# Fitting a helical minibinder to a nitrogen regulatory protein

How does a binder grip a surface where oily side chains sit among charged ones? This site on a nitrogen regulatory protein from Gammaproteobacteria mixes leucines and isoleucine with arginines, lysines, histidines and acids. Covering nonpolar surface is generally favorable, but taking water away from a charge is costly unless a partner replaces it.

The target sequence: MNIADIVAPQRVRLADDVQSKKRALEQLAEILTQGTPYLTASEIFNGLISREKLGSTGIGDGVAIPHARMKGIDDCIGAFMRLPQPVNFESNDEQPVDLVFGLLVPEKSTEEHLKLLRRLAELFSENQTLSELRDAGDGEKLYKTLIARDTSEA

The starting design, a 90-residue minibinder that meets the target mainly through its second and third helices: MSSSEEALRRILSEKLKKLRSSLDRLKEERDKISDSFFDEGADYLVIQPAYIVHRETQGHPEVRKELKKQADELLDELIEFAEDDLEEHQ

This is the structural model for those sequences.
């Protein structure tokens, strides 16, 4: 159950022209559609915003993990983007967000969902990981860095 | 363990203790809240222990080791409860 199992290179990007939380969620939804033929960007965006309304998915240190349960998928689908500038996500530590990992989970997923969220929180809680993700020069490097950090366990 | 590391351990252990109390309340209130509110509560309770263990103990491996045990126990309990809850939906 690795991050590499739920993301692909085309779903890891340096975003352009994202200056608000809403725009970040819209672009994230468009990227996530590349992982499924069964959902539209509007359906994914609505799921992400409905979950976000219950409480910010900004976890701290400039990271957010927007996520939603979605009907019509059998596996978790991930996307990652670095924003060109930090945006307000109403995070618990009041820091604006520049690193966004989007996650779609199947309606019936419980163990995999919670374990993925735990792994993402662990990964994004390491300063060196955040520094390397922020230093990546393009989307390919961003993807390789993310995967390398995920497989770099004790 | 230095006295400053011991103080850190106590502060963070108290945070984990409060999260365990929150899990107990989430379990007690399960039938009175929507699935969406339950999911949000479970997400919080899986993320916060990881943040405490990995972010707030940086530079303090002895503190991290001790707190990881507490966090893992909390996570195991949450996952078991969530699995049982899913089975009750039919």

All structures and outcomes here come from computational predictions of the interface, not from measurements. Each trial makes one or more replacements in the binder and is compared with the baseline, the best design up to that point.

## The second helix and its neighbors

Q: What happens with aspartate 39 to asparagine, glutamine 58 to arginine and aspartate 72 to tyrosine? The aspartates form salt bridges with target Arg69 and Arg118, respectively, while Gln58, in a loop, hydrogen-bonds to target Asn127 and the backbone of Ser125.

A: The variant underperforms badly in silico, and no reliable bound arrangement emerges. Removing acids that pair with arginines is a plausible cause, but the replacements cannot be judged separately.

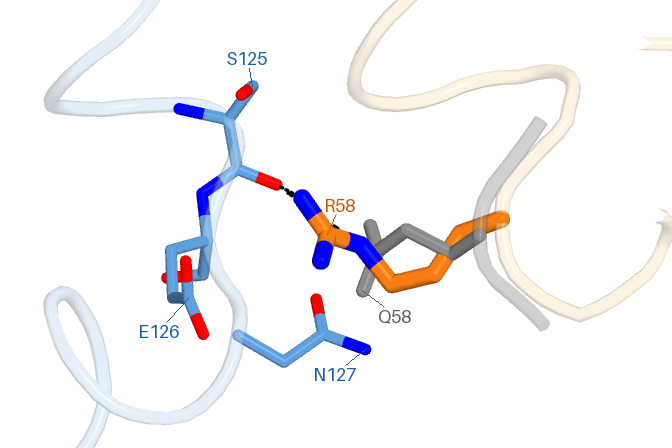
Glutamine 58 to arginine near target Ser125, Glu126 and Asn127, with the old side chain gray, the new one orange and target residues blue. In every panel, a dashed line is a polar contact in that particular model; some don't hold up in repeat predictions, and the text doesn't count them.

Q: How about serine 36 to alanine, aspartate 43 to lysine and valine 46 to leucine? Ser36 rests on target Leu54, Asp43 pairs with target Arg51 and hydrogen-bonds to His67 and His113, and Val46 lies against target Leu114, Leu117 and Arg118.

A: Predicted affinity decreases sharply, again without a dependable model of the complex. Lysine may be repelled by Arg51, and leucine may be too bulky for its slot.

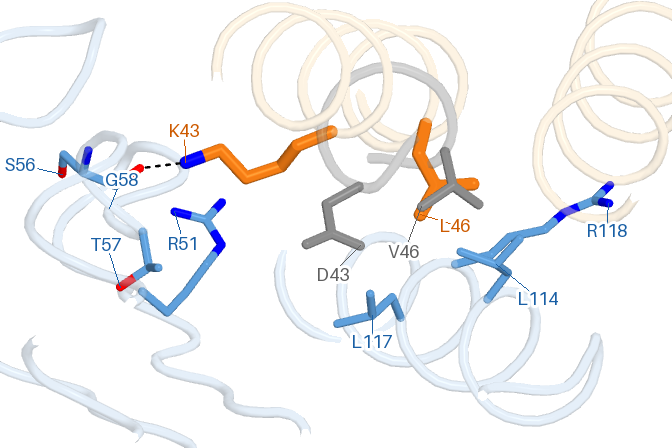
Aspartate 43 to lysine and valine 46 to leucine, with target Arg51, Leu114, Leu117 and Arg118.

Q: What about alanine 42 to tyrosine, valine 46 to asparagine and histidine 54 to arginine? Ala42 grazes target Leu114, Val46 meets that leucine and its neighbors, and His54 touches target Glu122 and hydrogen-bonds to Glu126.

A: This design is predicted to bind far worse, and its placement on the target is uncertain. A polar amide against leucines could be costly, as could a large ring in place of alanine.

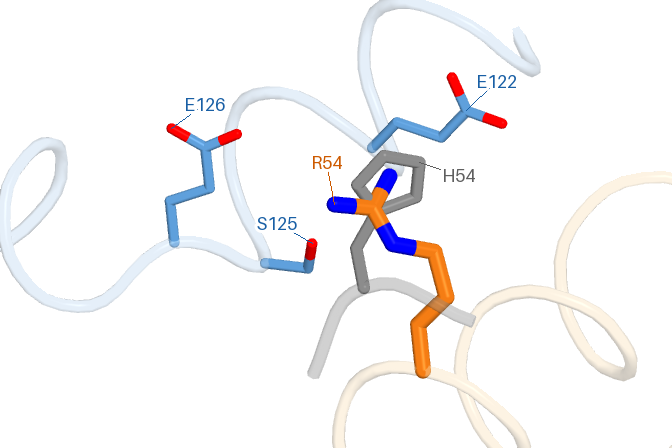
Histidine 54 to arginine beside target Glu122, Ser125 and Glu126.

Q: What does aspartate 43 to glutamate do alone? The aspartate bridges to target Arg51, hydrogen-bonds to His67 and His113, and sits against Leu117.

A: It outperforms the starting design in silico and becomes the baseline. Glu43 keeps the Arg51, His67 and Leu117 contacts but drops the His113 hydrogen bond. The contact pattern offers no clear explanation; perhaps the extra methylene lets the carboxylate reach its partners with less strain.

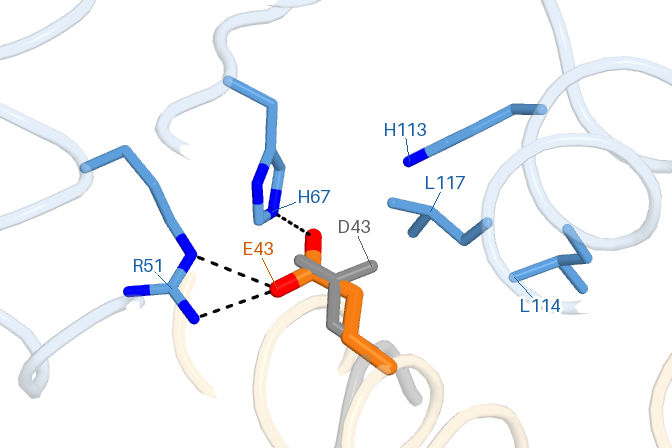
Aspartate 43 to glutamate among target Arg51, His67, His113 and Leu117.

Q: Suppose we combine glutamate 43 to aspartate, glutamine 58 to serine and glutamate 83 to aspartate? Glu43 pairs with target Arg51, Gln58 contacts target Ser125 and Asn127, and Glu83, on the third helix, touches target Thr110 near the like-charged Glu111.

A: Together they are predicted to impair binding. Asp43 keeps the same partners, Ser58 only brushes Asn127, and Asp83 leaves Thr110 while staying near Glu111. The result fits the preference for glutamate at 43, though the other shortened side chains may contribute.

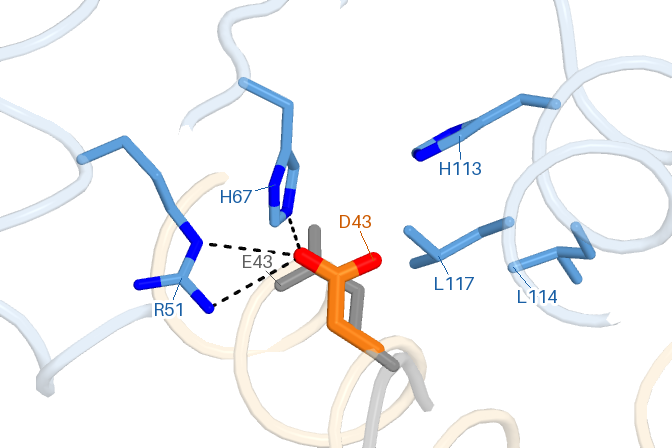
Glutamate 43 to aspartate, with target Arg51, His67, His113 and Leu117.

## The patch around target Ile59 and Asp61

Q: What is the effect of arginine 55 to histidine? Near the end of the second helix, Arg55 forms a salt bridge with target Asp61.

A: Predicted affinity decreases. His55 hydrogen-bonds to Asp61 and touches target Ser125, while binder Gln58 loses its bond to the Ser125 backbone. A shorter, mostly neutral side chain probably cannot stand in for the full charge pair.

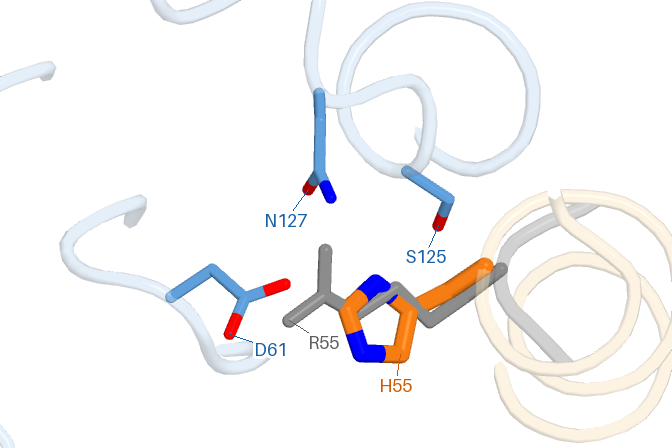
Arginine 55 to histidine near target Asp61, Ser125 and Asn127.

Q: How do valine 46 to alanine, tyrosine 51 to phenylalanine and arginine 64 to lysine fare? Val46 contacts target Leu114, Leu117 and Arg118, Tyr51 hydrogen-bonds to target Asp61, and Arg64 pairs with target Glu126.

A: The combination is predicted to bind better, and all three replacements enter the baseline. Ala46 touches Leu114 and makes a backbone hydrogen bond to Arg118, Phe51 settles against target Ile59 and Ser125, and Lys64 keeps the salt bridge. Binder Ile47 now reaches Leu117 and Pro49 meets Arg118, although Gln58 loses its hold. The helix may be seating more snugly, but this trial cannot apportion the credit.

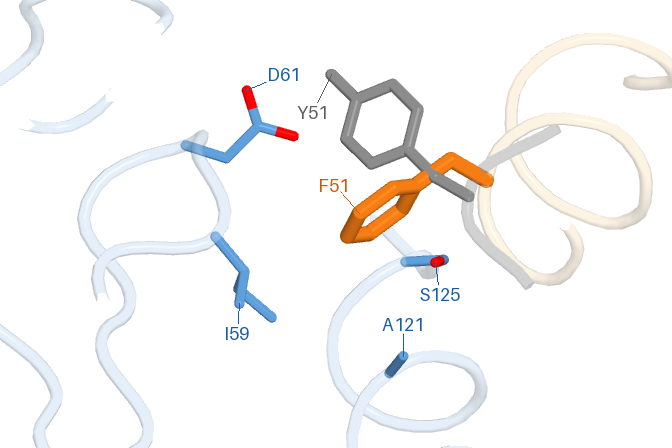
Tyrosine 51 to phenylalanine, with target Ile59, Asp61, Ala121 and Ser125.

## The leucine-lined center

Q: What follows from isoleucine 11 to phenylalanine, alanine 46 to valine and glutamine 48 to methionine? Only Ala46 has steady target contacts, with Leu114 and Arg118.

A: Predicted affinity falls steeply. Val46 regains its earlier contacts, but binder Ile47 loses Leu117, Pro49 loses Arg118, and Lys64 loses Glu126. Valine may prop the helices apart. Phe11 and Met48 stay off the target, so any effect of theirs is presumably indirect.

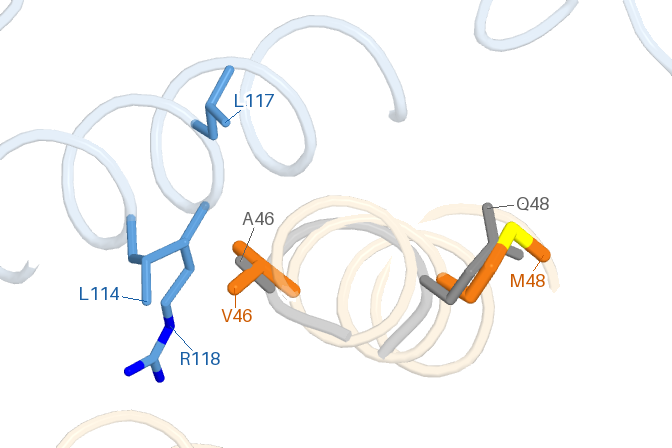
Alanine 46 to valine and glutamine 48 to methionine, with target Leu114, Leu117 and Arg118.

Q: What about isoleucine 47 to threonine? Ile47 nestles among target Ile59, Leu117 and Ala121.

A: The design is predicted to bind much worse. Thr47 keeps Leu117 and Ala121 but misses Ile59, and binder Ala46 and Pro49 lose their contacts with Arg118. A smaller, more polar side chain likely leaves this oily pocket underfilled.

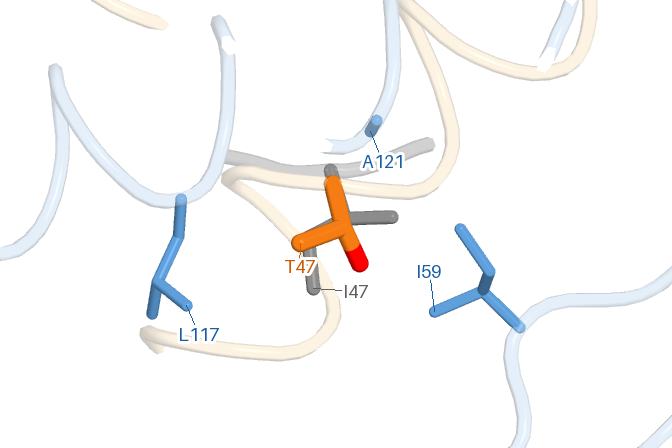
Isoleucine 47 to threonine among target Ile59, Leu117 and Ala121.

Q: And aspartate 39 to tyrosine, isoleucine 47 to valine and leucine 75 to glutamate? Asp39 pairs with target Arg69, Ile47 fills the pocket beside target Ile59, and Leu75 lies along target Arg118.

A: This set underperforms by a wide margin in silico. Tyr39 touches Arg69 without a charge pair, while Glu75 gains a salt bridge to Arg118. Like threonine, Val47 falls short of Ile59, which suggests that reach matters as well as oiliness, though valine is not tested alone.

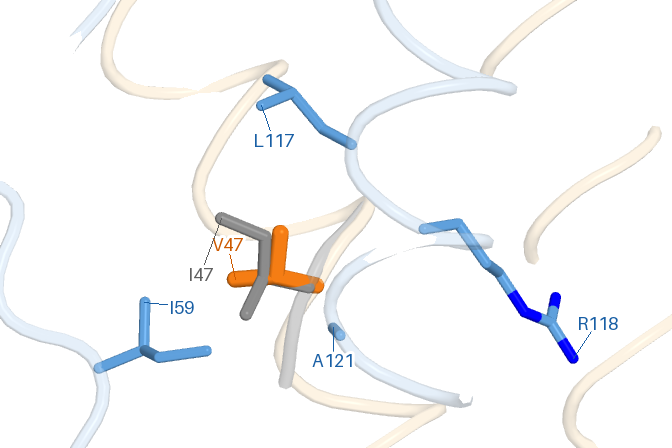
Isoleucine 47 to valine, with target Ile59, Leu117, Arg118 and Ala121.

## The charged flanks and the center between them

Q: What comes of aspartate 39 to tryptophan, glutamate 43 to tyrosine and glutamine 90 to tryptophan? The acids pair with target Arg69 and Arg51, respectively, and the terminal Gln90 hydrogen-bonds to target Lys108.

A: These replacements are predicted to impair binding. Trp39 spreads over target Arg69, Thr110 and Leu114, Tyr43 lies among the histidines and leucines and hydrogen-bonds to His113, and Trp90 touches Glu107 and Lys108. The broader packing apparently fails to repay the lost salt bridges.

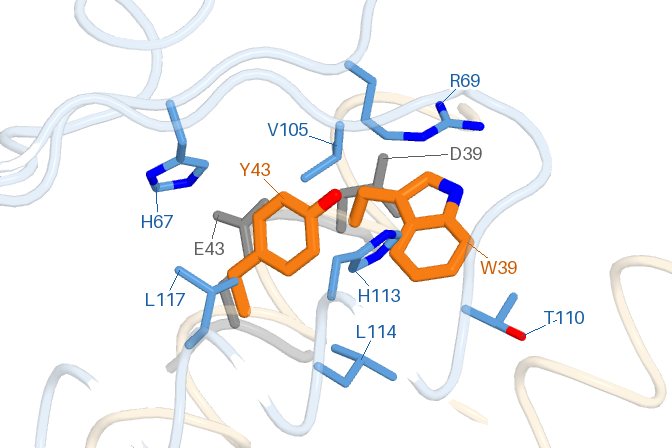
Glutamate 43 to tyrosine and aspartate 39 to tryptophan, with target His67, Arg69, Thr110, His113, Leu114 and Leu117.

Q: How does arginine 55 to tyrosine compare? Arg55 bridges to target Asp61 and leans on Ser125.

A: Predicted affinity decreases greatly. Tyr55 merely rests against Asp61, and the links from binder Lys68 to target Glu122 and from binder Gln90 to target Lys108 also disappear. As with histidine, the likely problem is that Asp61 loses its positive partner.

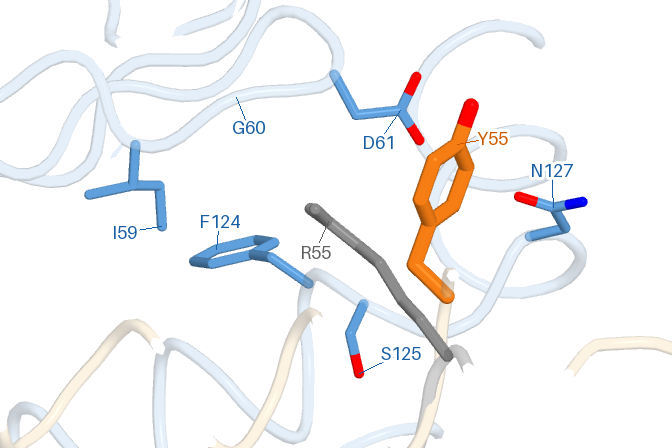
Arginine 55 to tyrosine near target Ile59, Asp61, Phe124 and Ser125.

Q: What does alanine 46 to valine do by itself? Ala46 touches target Leu114 and bonds to Arg118 through its backbone.

A: Valine underperforms alanine in silico. It keeps the hydrogen bond and touches more of the target itself, but binder Glu43, Ile47 and Pro49 lose their packing against His113, Leu117 and Arg118, respectively. This isolates a benefit of alanine, probably that it lets its neighbors approach more closely.

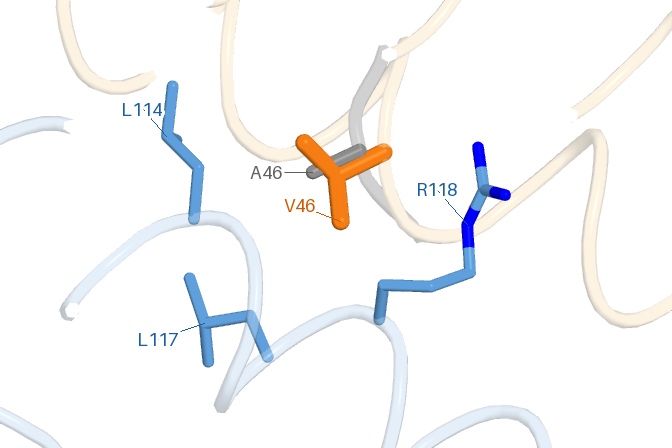
Alanine 46 to valine against target Leu114, Leu117 and Arg118.

## Around the rim

Q: What happens with glutamine 70 to valine? This third-helix residue has no lasting contact with the target.

A: Predicted affinity is essentially unchanged, and the baseline stays. Val70 also keeps clear of the target, which probably explains the indifference, although the salt bridge from binder Lys68 to target Glu122 drops out.

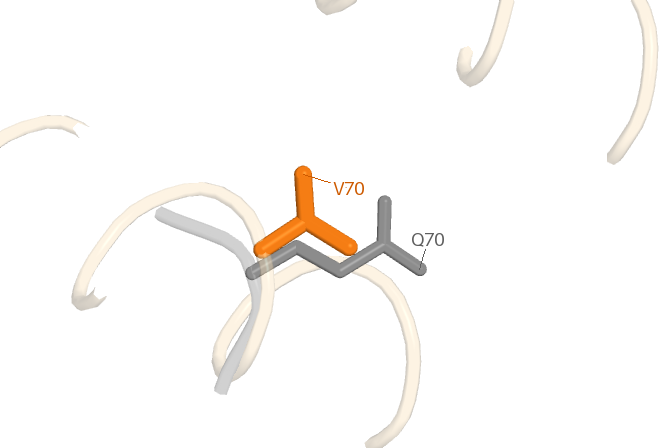
Glutamine 70 to valine, with no target residue close enough to be drawn.

Q: What about glutamine 58 to asparagine? In this baseline, Gln58 only skims target Glu126.

A: The variant performs about the same in silico and is not kept. Asn58 has no steady partner, suggesting that this loop position now contributes little.

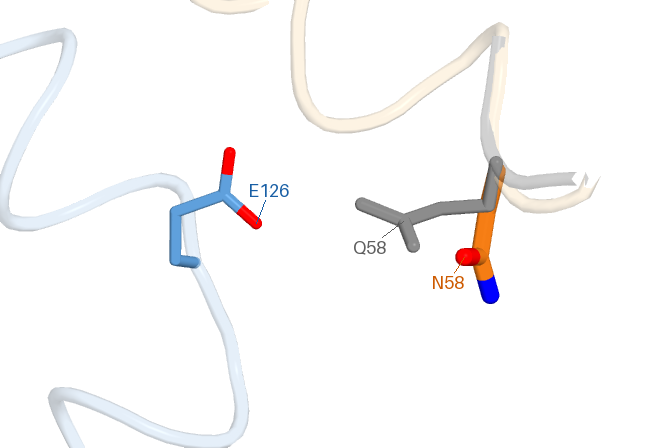
Glutamine 58 to asparagine near target Glu126.

Q: And phenylalanine 37 to arginine? Phe37, on the second helix, makes no consistent target contact.

A: Predicted binding holds level, so Phe37 stays. Arg37 touches target Leu54 and hydrogen-bonds to its backbone, but such a bond at the rim may do little more than replace one to water.

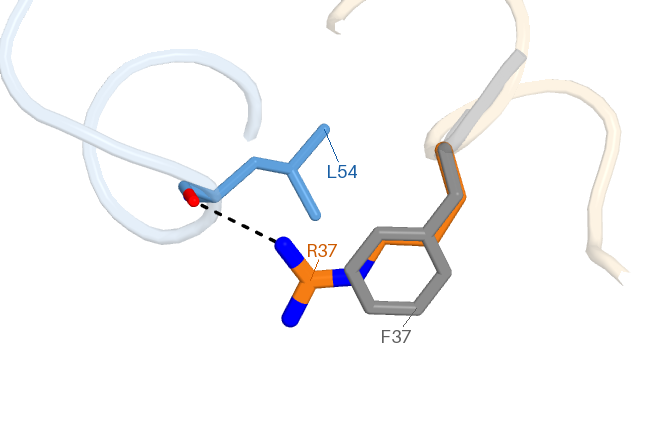
Phenylalanine 37 to arginine beside target Leu54.

Q: How do proline 49 to alanine, glutamine 58 to asparagine and leucine 86 to alanine behave together? Pro49 sits against target Arg118, Gln58 skims target Glu126, and Leu86 covers target Lys108.

A: The design is predicted to bind far worse. Ala49 and Asn58 make no steady contacts, and Ala86 just brushes target Thr110. Binder Ala46 also loses Leu114 and Arg118, and Ile47 loses Leu117. Since Asn58 alone is neutral, suspicion falls on the alanines; removing proline could alter the helix shape that presents the central residues.

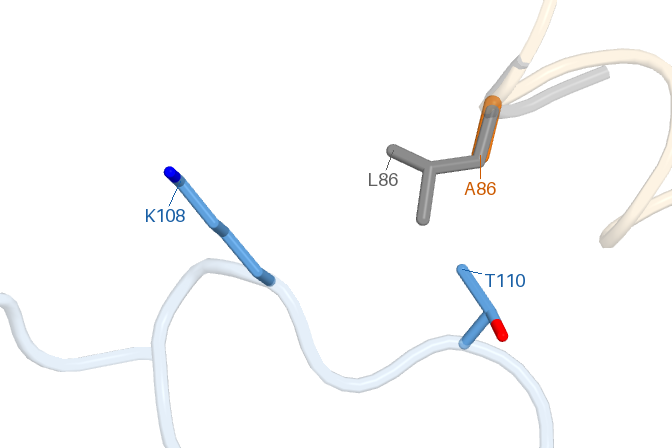
Leucine 86 to alanine near target Lys108 and Thr110.

Q: What results from glutamate 40 to glutamine, histidine 54 to glycine and lysine 64 to arginine? Glu40 touches target Leu54, His54 touches target Glu122, and Lys64 pairs with target Glu126.

A: Predicted affinity hardly moves, and the baseline stands. Gln40 adds a hydrogen bond to the Leu54 backbone, Gly54 gives up Glu122, and Arg64 keeps the salt bridge. Binder Phe51 gains contacts while Ala46, Pro49 and Ala50 lose some, so gains and losses may cancel.

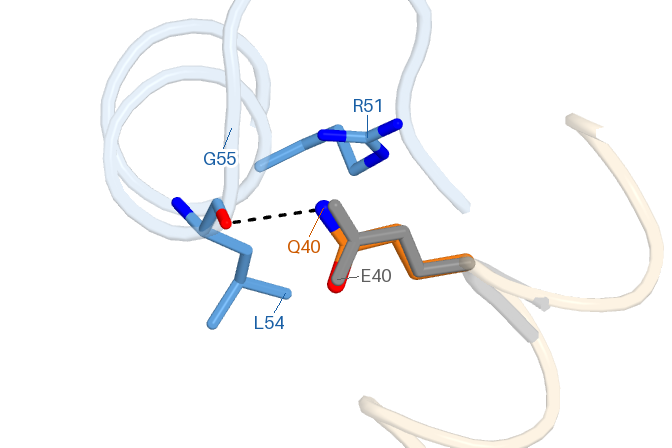
Glutamate 40 to glutamine, with target Arg51, Leu54 and Gly55.

## What this target wants from a binder

The best design carries aspartate 43 to glutamate, valine 46 to alanine, tyrosine 51 to phenylalanine and arginine 64 to lysine. It is predicted to bind far better than the start, with a confidently modelled interface.

Its sequence: MSSSEEALRRILSEKLKKLRSSLDRLKEERDKISDSFFDEGAEYLAIQPAFIVHRETQGHPEVKKELKKQADELLDELIEFAEDDLEEHQ

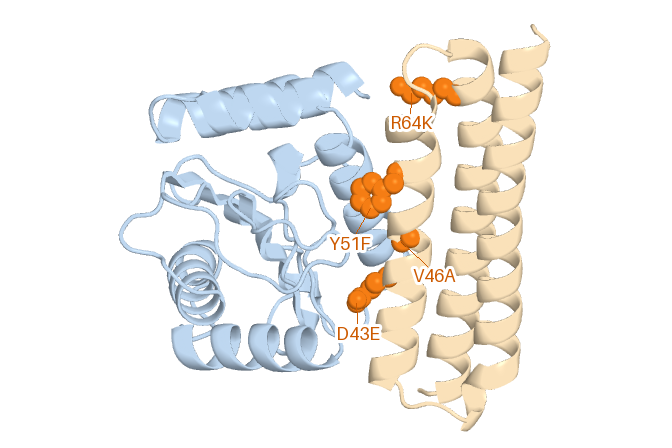
The whole final complex, with the target pale blue, the binder pale orange and side chains that differ from the start as orange spheres.

The predictions favor a closely fitted nonpolar center: a small alanine at binder position 46 against target Leu114, and an isoleucine at 47 that reaches target Ile59, Leu117 and Ala121. On either side they favor long, complementary charges, with Glu43 facing target Arg51 and His67, and Arg55 facing target Asp61.

Other binder residues have support only from contacts and combined replacements. Phe51 adds a nonpolar ring beside target Ile59, Asp39 and Asp72 supply acids for target Arg69 and Arg118, and lysine or arginine at 64 pairs with target Glu126. Pro49 and Leu75 lie against Arg118, and Leu86 against Lys108. Positions 37, 58 and 70 tolerate the single replacements tried.

The predictions argue against extra bulk at 46, a shorter or polar residue at 47, and trading the interface's salt bridges for aromatic rings. A side chain that touches more of this target can still lower predicted affinity, so check what each replacement costs its neighbors.